Antibody variants against a Cyanovirin-N domain-containing protein

How does an antibody grip a surface where oily and polar groups lie side by side? The site on this Cyanovirin-N domain-containing protein from Pseudogymnoascus mixes aromatic and aliphatic side chains with amides, acids and exposed backbone, spread over strands and loops. Covering the oily parts is favorable, but polar groups that lose their water need new hydrogen-bond partners.

Nothing here is measured: the structures and the outcomes both come from computational prediction.

The target sequence is: MKFSTLSLLSLAAFSSPALACVQFRLGFNLNANRINAALTDIGNQKCQLHDKFFSVVGSGYETWVYLSCVSGYEAGIYLATGEVKYKYGSFEGSFGTTQTITDDESIWSANVWGC

The starting antibody Fv is: VH: EVQLVESGGGLVQPGGSLRLSCAASGFTFSSSAMNWVRQAPGKGLEWVGEILYEEDDYTTHYAESVKGRFTISRDDSKNSLYLQMNSLKTEDTAVYYCARFRNLPIIQPGGKLPRDPWGQGTTVTVSS VL: DIVMTQTPLSLSVTPGQPASISCKSSQSLVSKEGFSFLNWVLQKPGQSPQRLIYEASNLLSGVPDRFSGSGSGTDFTLKISRVEAEDVGVYYCMQIYQLYTFGQGTKLEIK

In silico complex, binder last:
Amino acid sequence: MKFSTLSLLSLAAFSSPALACVQFRLGFNLNANRINAALTDIGNQKCQLHDKFFSVVGSGYETWVYLSCVSGYEAGIYLATGEVKYKYGSFEGSFGTTQTITDDESIWSANVWGC
Amino acid sequence: EVQLVESGGGLVQPGGSLRLSCAASGFTFSSSAMNWVRQAPGKGLEWVGEILYEEDDYTTHYAESVKGRFTISRDDSKNSLYLQMNSLKTEDTAVYYCARFRNLPIIQPGGKLPRDPWGQGTTVTVSS
Amino acid sequence: DIVMTQTPLSLSVTPGQPASISCKSSQSLVSKEGFSFLNWVLQKPGQSPQRLIYEASNLLSGVPDRFSGSGSGTDFTLKISRVEAEDVGVYYCMQIYQLYTFGQGTKLEIK
Repeated sequence: MKFSTLSLLSLAAFSSPALACVQFRLGFNLNANRINAALTDIGNQKCQLHDKFFSVVGSGYETWVYLSCVSGYEAGIYLATGEVKYKYGSFEGSFGTTQTITDDESIWSANVWGC
Repeated sequence: EVQLVESGGGLVQPGGSLRLSCAASGFTFSSSAMNWVRQAPGKGLEWVGEILYEEDDYTTHYAESVKGRFTISRDDSKNSLYLQMNSLKTEDTAVYYCARFRNLPIIQPGGKLPRDPWGQGTTVTVSS
Repeated sequence: DIVMTQTPLSLSVTPGQPASISCKSSQSLVSKEGFSFLNWVLQKPGQSPQRLIYEASNLLSGVPDRFSGSGSGTDFTLKISRVEAEDVGVYYCMQIYQLYTFGQGTKLEIK
């Protein structure tokens, strides 16, 4: 499939979250039960969590962790699967994450859609 | 370094009382659910009870064998966990451990959760 | 009231040979999300207990790869592919689905 250079430039000027580089990172401090997370879309932070308490006792595995987002955006991660859901306007998208575990921290991260 | 150190064990007569302590360091104690586990001489492990944290109103749960006689408490300003044992019986004779249990979903092959801290134990002997 | 039953209660193994320990629960330990709330704990002689496996099959850090866990629902198994002298001790399964309950323990000895 061929796109004209002008058509591609028009598409690039029309940027949506699902068609552009999205970066996600959530860090869970295993000693303090605290979460820090961020989601950026084309280098602009749209969602975050800062130092949120998260209990893993009982049904804590079932939990969607929702980030605080700028108006019009929604994002959450289901820690048991690492699935991130991201919404903006009428767009809905999802992607998986990679989990890295150290002695003190578990990190879920992803770079998707052109990253 | 993460450490748990129990103290306060000793010899008591049946019907007596004893208070155990567990000093915690190297982690955010106030955010951690804490547990007591005991082991009678020559026997297996028995969970005694748990205490949650302030965000869950310090809710406690106990094994049926100790309910009504034992009380778990904590002092977050001192990073300390306590077990108040009343109306002691000879079957309460055991080594008592404090422990922090952590659970975390693993989604990556080969991912490993760091080990949980357990104390060294303190011995309680209930004997006339 | 969840009852945990281990078999065998004692095992004597020649070094280098495999070992297998069974744990059965009186009710399912699996959440609706598919998590198995079953742990394995080892107490080596003269030492405090230590958890080896969580969620039925996931090794804690520092646990040798010769250990493995499997099972779901009510039936769980701990395996050691080649027993070494340092593996001696008492192995417990522990459910954490509804409060906490240990199995009776399985004593592993070297022959």

Binder residues are labeled heavy or light, and numbering runs sequentially along each chain. Each round mutates the baseline, the best design so far, and is compared with it. The first baseline is the starting Fv, which the model cannot place reliably on the target.

What does heavy I106V, in CDR-H3, do in round 1? It is predicted to be tolerated, with essentially no change. Valine is a carbon shorter than isoleucine and similarly branched. Neither version settles into a dependable pose, so there are no contacts to compare, and the baseline stays.

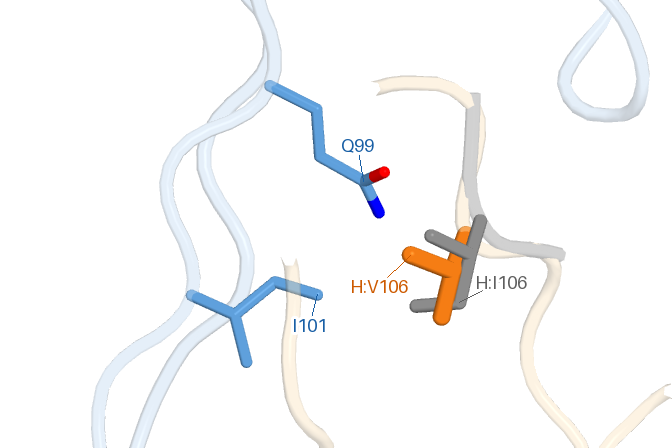
Heavy I106V with target Q99 and I101, showing the old side chain in gray, the new one in orange and target residues in blue. Only one of the repeated predictions is pictured each time, with dashes for its possible hydrogen bonds; the discussion ignores those that don't recur across predictions.

How do heavy S32E in CDR-H1 and heavy P105I and Q108T in CDR-H3 fare in round 2? Together they are expected to hurt. They add a charge, remove a proline's backbone constraint and shorten a polar side chain, but with the pose still uncertain, no contact explains the result. None is kept.

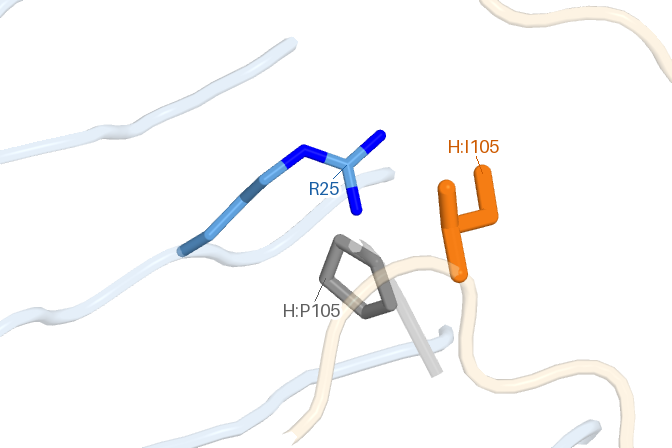
Heavy P105I with target R25, the old binder superimposed on the new pose.

What comes of heavy E55R in CDR-H2, heavy R102L in CDR-H3 and light S61T in CDR-L2 in round 3? This variant is inferior by the score and is dropped. One charge is reversed and another removed, but neither design docks reliably, so the cause remains open.

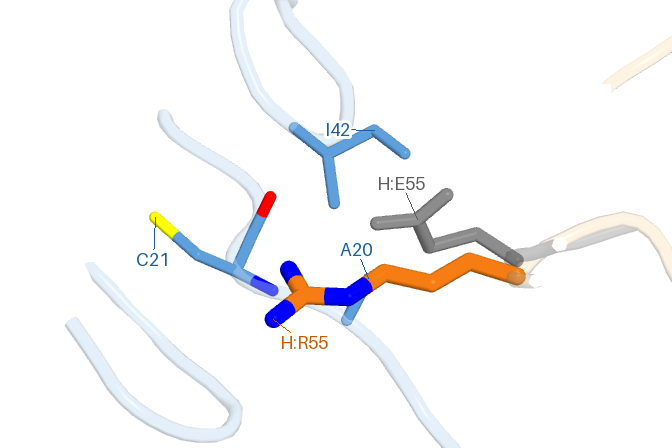
Heavy E55R with target A20, C21 and I42, the old binder superimposed on the new pose.

What happens with heavy G26R, in CDR-H1, in round 4? It is predicted to stabilize the complex, and the variant becomes the baseline. The Fv now takes a defined pose, in which the arginine only grazes N31 in a target loop. So faint a contact hardly explains the gain. Replacing a flexible glycine may instead act through the shape of the CDR.

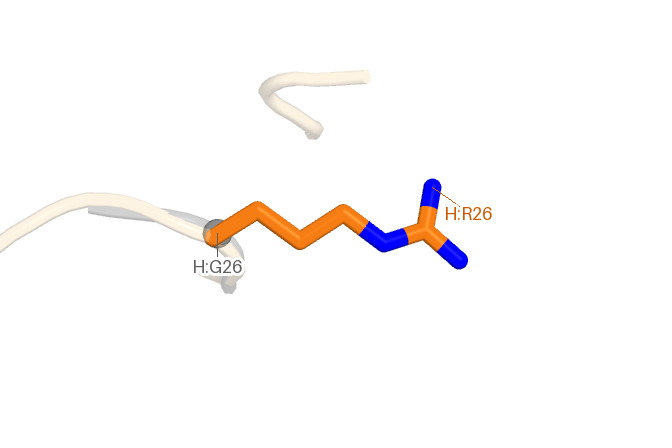
Heavy G26R, with no target residue near enough to draw.

How does round 5, pairing heavy Y53L in CDR-H2 with heavy Q108F in CDR-H3, turn out? The pair is predicted to be severely damaging and is discarded. In the baseline, heavy Y53 rests against target F53 and hydrogen-bonds to target S55, while heavy Q108 bonds to the backbone of target T97 and lies along target T98 and Q99. The variant has no reliable pose. Neither new side chain can form hydrogen bonds, a plausible cause, though their effects cannot be separated.

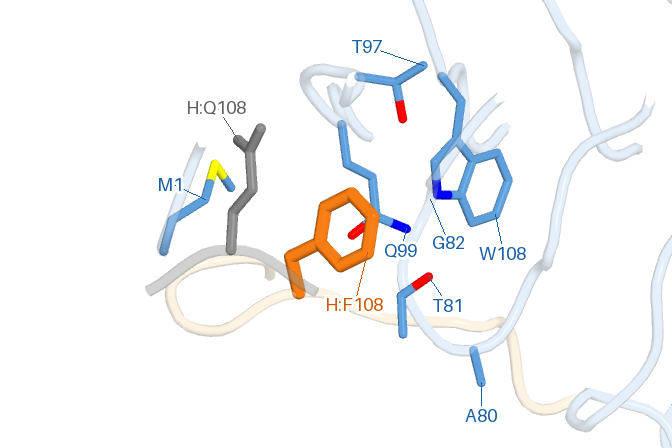
Heavy Q108F with target residues including T81, T97, Q99 and W108.

What do heavy S32L in CDR-H1 and heavy R102I and L104I in CDR-H3 do in round 6? They are expected to enhance affinity, and all three enter the baseline. Where heavy S32 skimmed target N31 and N33, leucine sits against target N31 and A32. Heavy R102 brushed target L30, N31 and D103, and isoleucine keeps only the faint contact with L30.

Heavy 104 shifts from target F28 and W108 to F28 and L30, and its backbone gains a hydrogen bond to target Y61. Elsewhere, light E33 gains one to target Y78. A closer nonpolar fit around target F28 through A32 may be responsible, but no single mutation can take the credit.

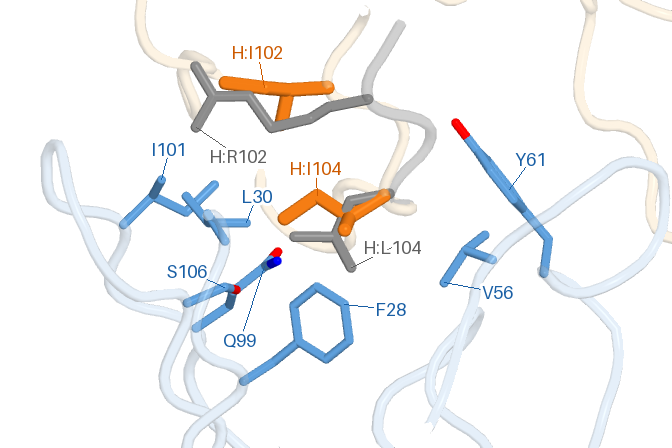
Heavy L104I and R102I with target residues including F28, L30, V56 and Y61.

What follows from heavy I104F, in CDR-H3, in round 7? It is predicted to destabilize the complex greatly, so isoleucine stays. The isoleucine nestles against target F28 and L30, with its backbone bonded to target Y61, whereas phenylalanine leaves the model unable to place the Fv. Both are hydrophobic, which suggests that the ring is too bulky or the wrong shape.

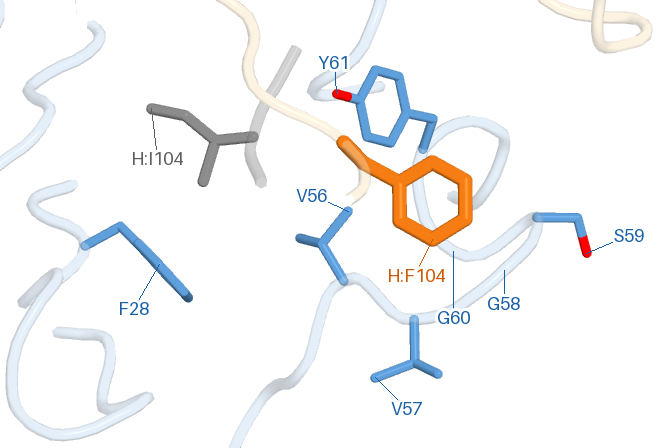
Heavy I104F laid onto the earlier pose, with target F28 and V56 through Y61.

And heavy E54D in CDR-H2 with heavy I104L in CDR-H3, in round 8? The combination is expected to reduce affinity and is set aside. Heavy E54 had no consistent partner, and aspartate just reaches target F53. Leucine keeps target L30 and the backbone bond to Y61, but exchanges target F28 for V56 and W108.

Farther off, heavy T28 leaves target A32, heavy Y53 loses its bond to target S55, and heavy E55 loses its salt bridge with target R34. Either mutation could be shifting the loops.

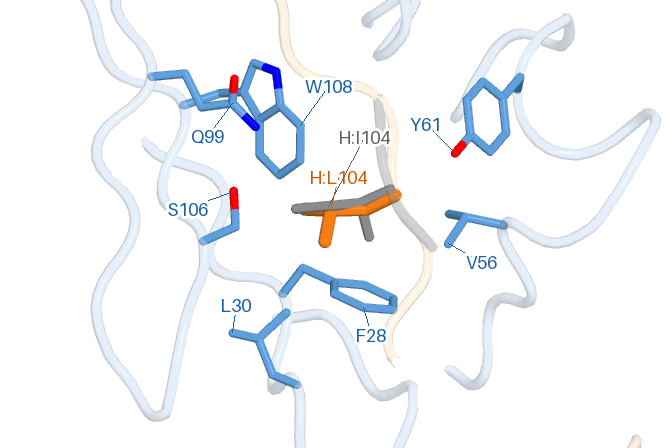
Heavy I104L with target residues including F28, L30, V56, Y61 and W108.

How does heavy I106H, in CDR-H3, compare in round 9? By the score it is inferior, and the baseline holds. Isoleucine made only glancing contact with target Q99 and I101, while histidine leans on target A80 and bonds through its backbone to target Q99. These closer contacts do not explain the loss, though partly burying a polar ring may carry a cost.

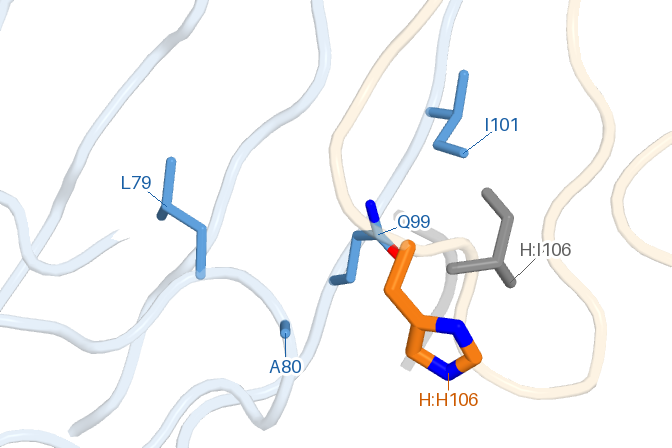
Heavy I106H with target L79, A80, Q99 and I101.

What is the effect of heavy S31Q in CDR-H1, heavy Y53L in CDR-H2 and light E33F in CDR-L1 in round 10? They are expected to hurt badly and are not kept. In the baseline, heavy S31 and Y53 both touch target F53, with hydrogen bonds from the serine's backbone to target N33 and from the tyrosine to target S55. Light E33 lies against target E62 and Y78, bonding to the first through its backbone and to the second through its side chain. The variant's placement is uncertain, perhaps because leucine and phenylalanine cannot replace those side-chain bonds.

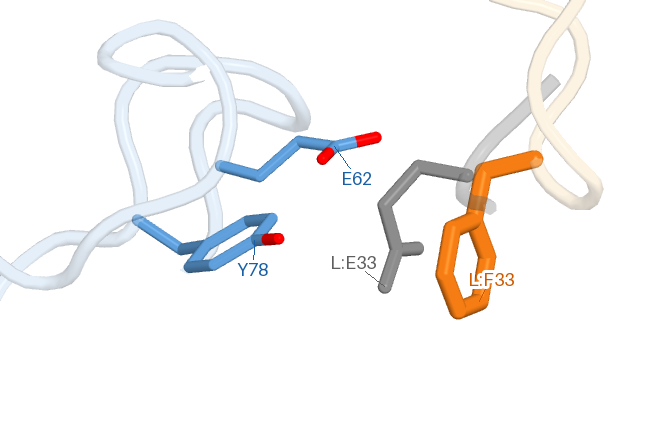
Light E33F laid onto the earlier pose, with target E62 and Y78.

Where do heavy S31H in CDR-H1, heavy P114S in CDR-H3 and light E55F in CDR-L2 lead in round 11? The result is far inferior by the score, leaving the baseline unchanged. Heavy H31 preserves serine's contacts with target N33 and F53. Heavy S114 stays against target D103 and adds a hydrogen bond to it, but gives up proline's contact with target L30. Light F55 merely brushes target Y61, to which glutamate was hydrogen-bonded.

Heavy L113 picks up target I101, but heavy T28 loses target A32 and heavy P105 loses target L79 and A80. Removing the proline may loosen CDR-H3, and the missing bond to target Y61 may also matter.

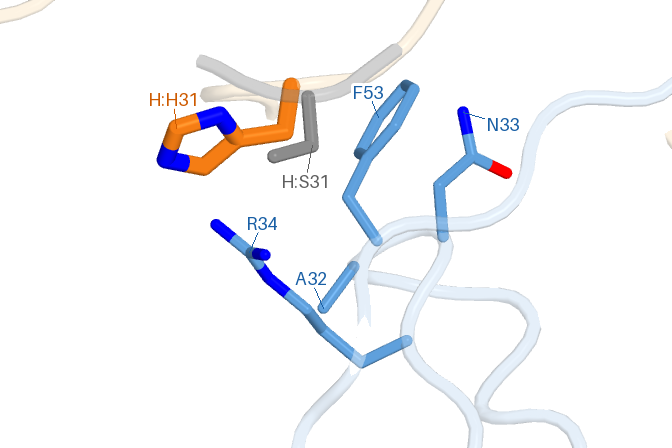
Heavy S31H with target A32, N33, R34 and F53.

What does light F37M, in CDR-L1, do in round 12? It is predicted to be advantageous and is carried forward. Phenylalanine lay against target Y61, whereas methionine meets S59 in the same target loop. A slim, flexible side chain may follow this glycine-rich stretch better than a rigid ring. The gain comes even though heavy Q108 loses a hydrogen bond to the backbone of target Q99.

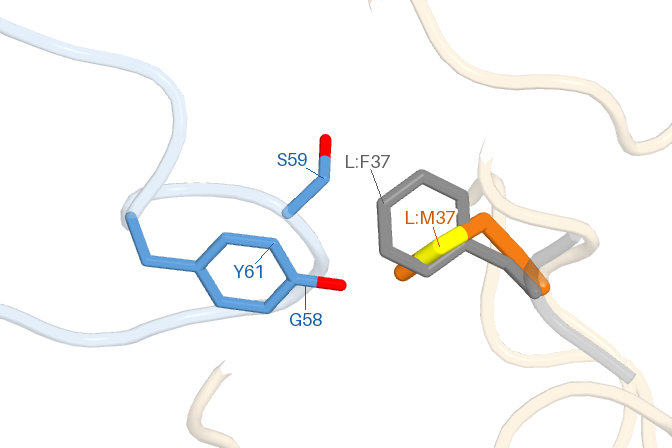
Light F37M with target G58, S59 and Y61.

How do heavy R26G in CDR-H1 and heavy E55M in CDR-H2 fare in round 13? The pair is expected to help, and both join the baseline. Heavy 26 has no lasting contact as either residue, so the arginine from round 4 appears dispensable by now. Heavy M55 stays against target F53 but gives up glutamate's salt bridge with target R34. Heavy D56 gains a hydrogen bond to target S55, while heavy R100 loses one to the backbone of target L30. Methionine may be a better neighbor for the aromatic ring, though it is not tested alone.

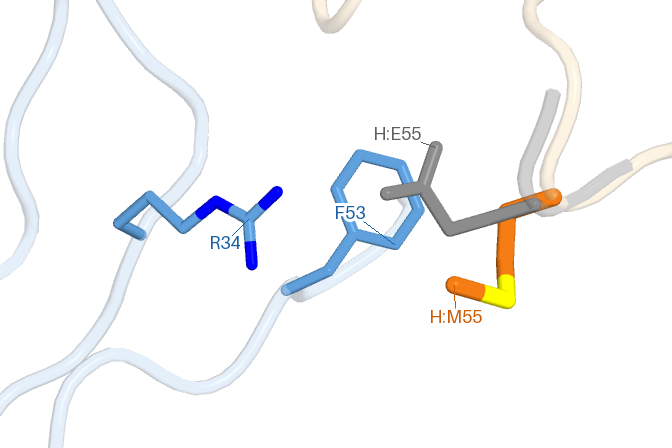
Heavy E55M with target R34 and F53.

What about heavy Q108Y in CDR-H3 with light E33I and F35S in CDR-L1, in round 14? They are expected to reduce affinity sharply and are not adopted. In the baseline, heavy Q108 lies along target T98 and Q99, light E33 bonds to target E62 and Y78, and light F35 covers target Y61 and A80. No dependable pose survives the change. Losing the acid and the ring may undo the light chain's hold, and the bulkier heavy Y108 could contribute.

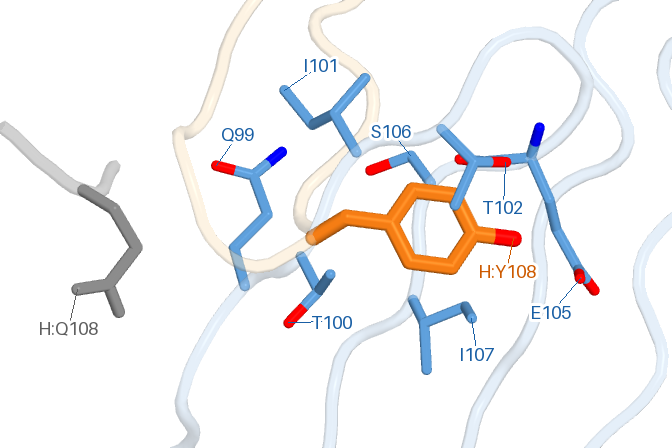
Heavy Q108Y laid onto the earlier pose, with target residues including Q99, T100, I101 and S106.

Which design comes out best? The round 13 variant does, and it is far superior to the start by the score, with a confidently predicted interface. It carries heavy S32L, E55M, R102I and L104I, plus light F37M.

Its sequence is: VH: EVQLVESGGGLVQPGGSLRLSCAASGFTFSSLAMNWVRQAPGKGLEWVGEILYEMDDYTTHYAESVKGRFTISRDDSKNSLYLQMNSLKTEDTAVYYCARFINIPIIQPGGKLPRDPWGQGTTVTVSS VL: DIVMTQTPLSLSVTPGQPASISCKSSQSLVSKEGFSMLNWVLQKPGQSPQRLIYEASNLLSGVPDRFSGSGSGTDFTLKISRVEAEDVGVYYCMQIYQLYTFGQGTKLEIK

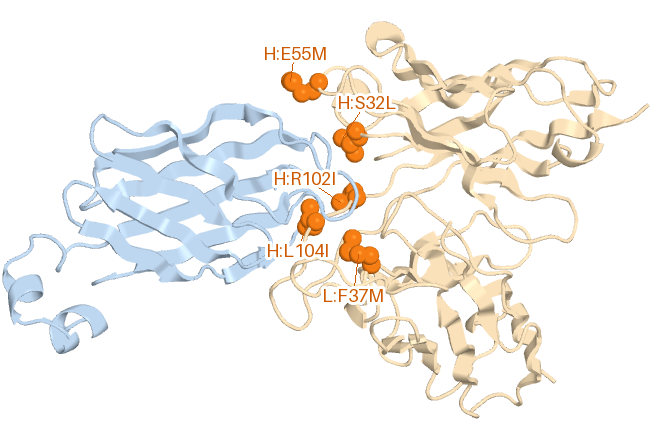
The whole final complex, with the target in pale blue, the binder in pale orange and side chains that differ from the start as orange spheres.

What does this target want from a binder? The predictions favor aliphatic side chains around target F28 through A32: heavy I104 against F28 and L30, heavy I102 against L30, and heavy L32 against N31 and A32. They favor heavy Y53 and M55 beside target F53, and a flexible light M37 at target G58 and S59. Rings supply further cover, with heavy P105 and light F35 at target Y61 and A80, and heavy P114 at target L30.

The favored design also gives polar groups their partners. Heavy T28, S31 and R100 bond to target N31 through N33, heavy Y53 and D56 to target S55, and the CDR-H3 backbone to target Q99. CDR-L1 bonds to target E62, light E33 to target Y78, and light E55 to target Y61.

The predictions most directly disfavor phenylalanine at heavy 104 and histidine at heavy 106. They also disfavor variants that remove the hydrogen-bonding side chains of heavy Y53, light E33 or light E55, or that put an aromatic ring at heavy 108, although those warnings rest on mutations made in combination.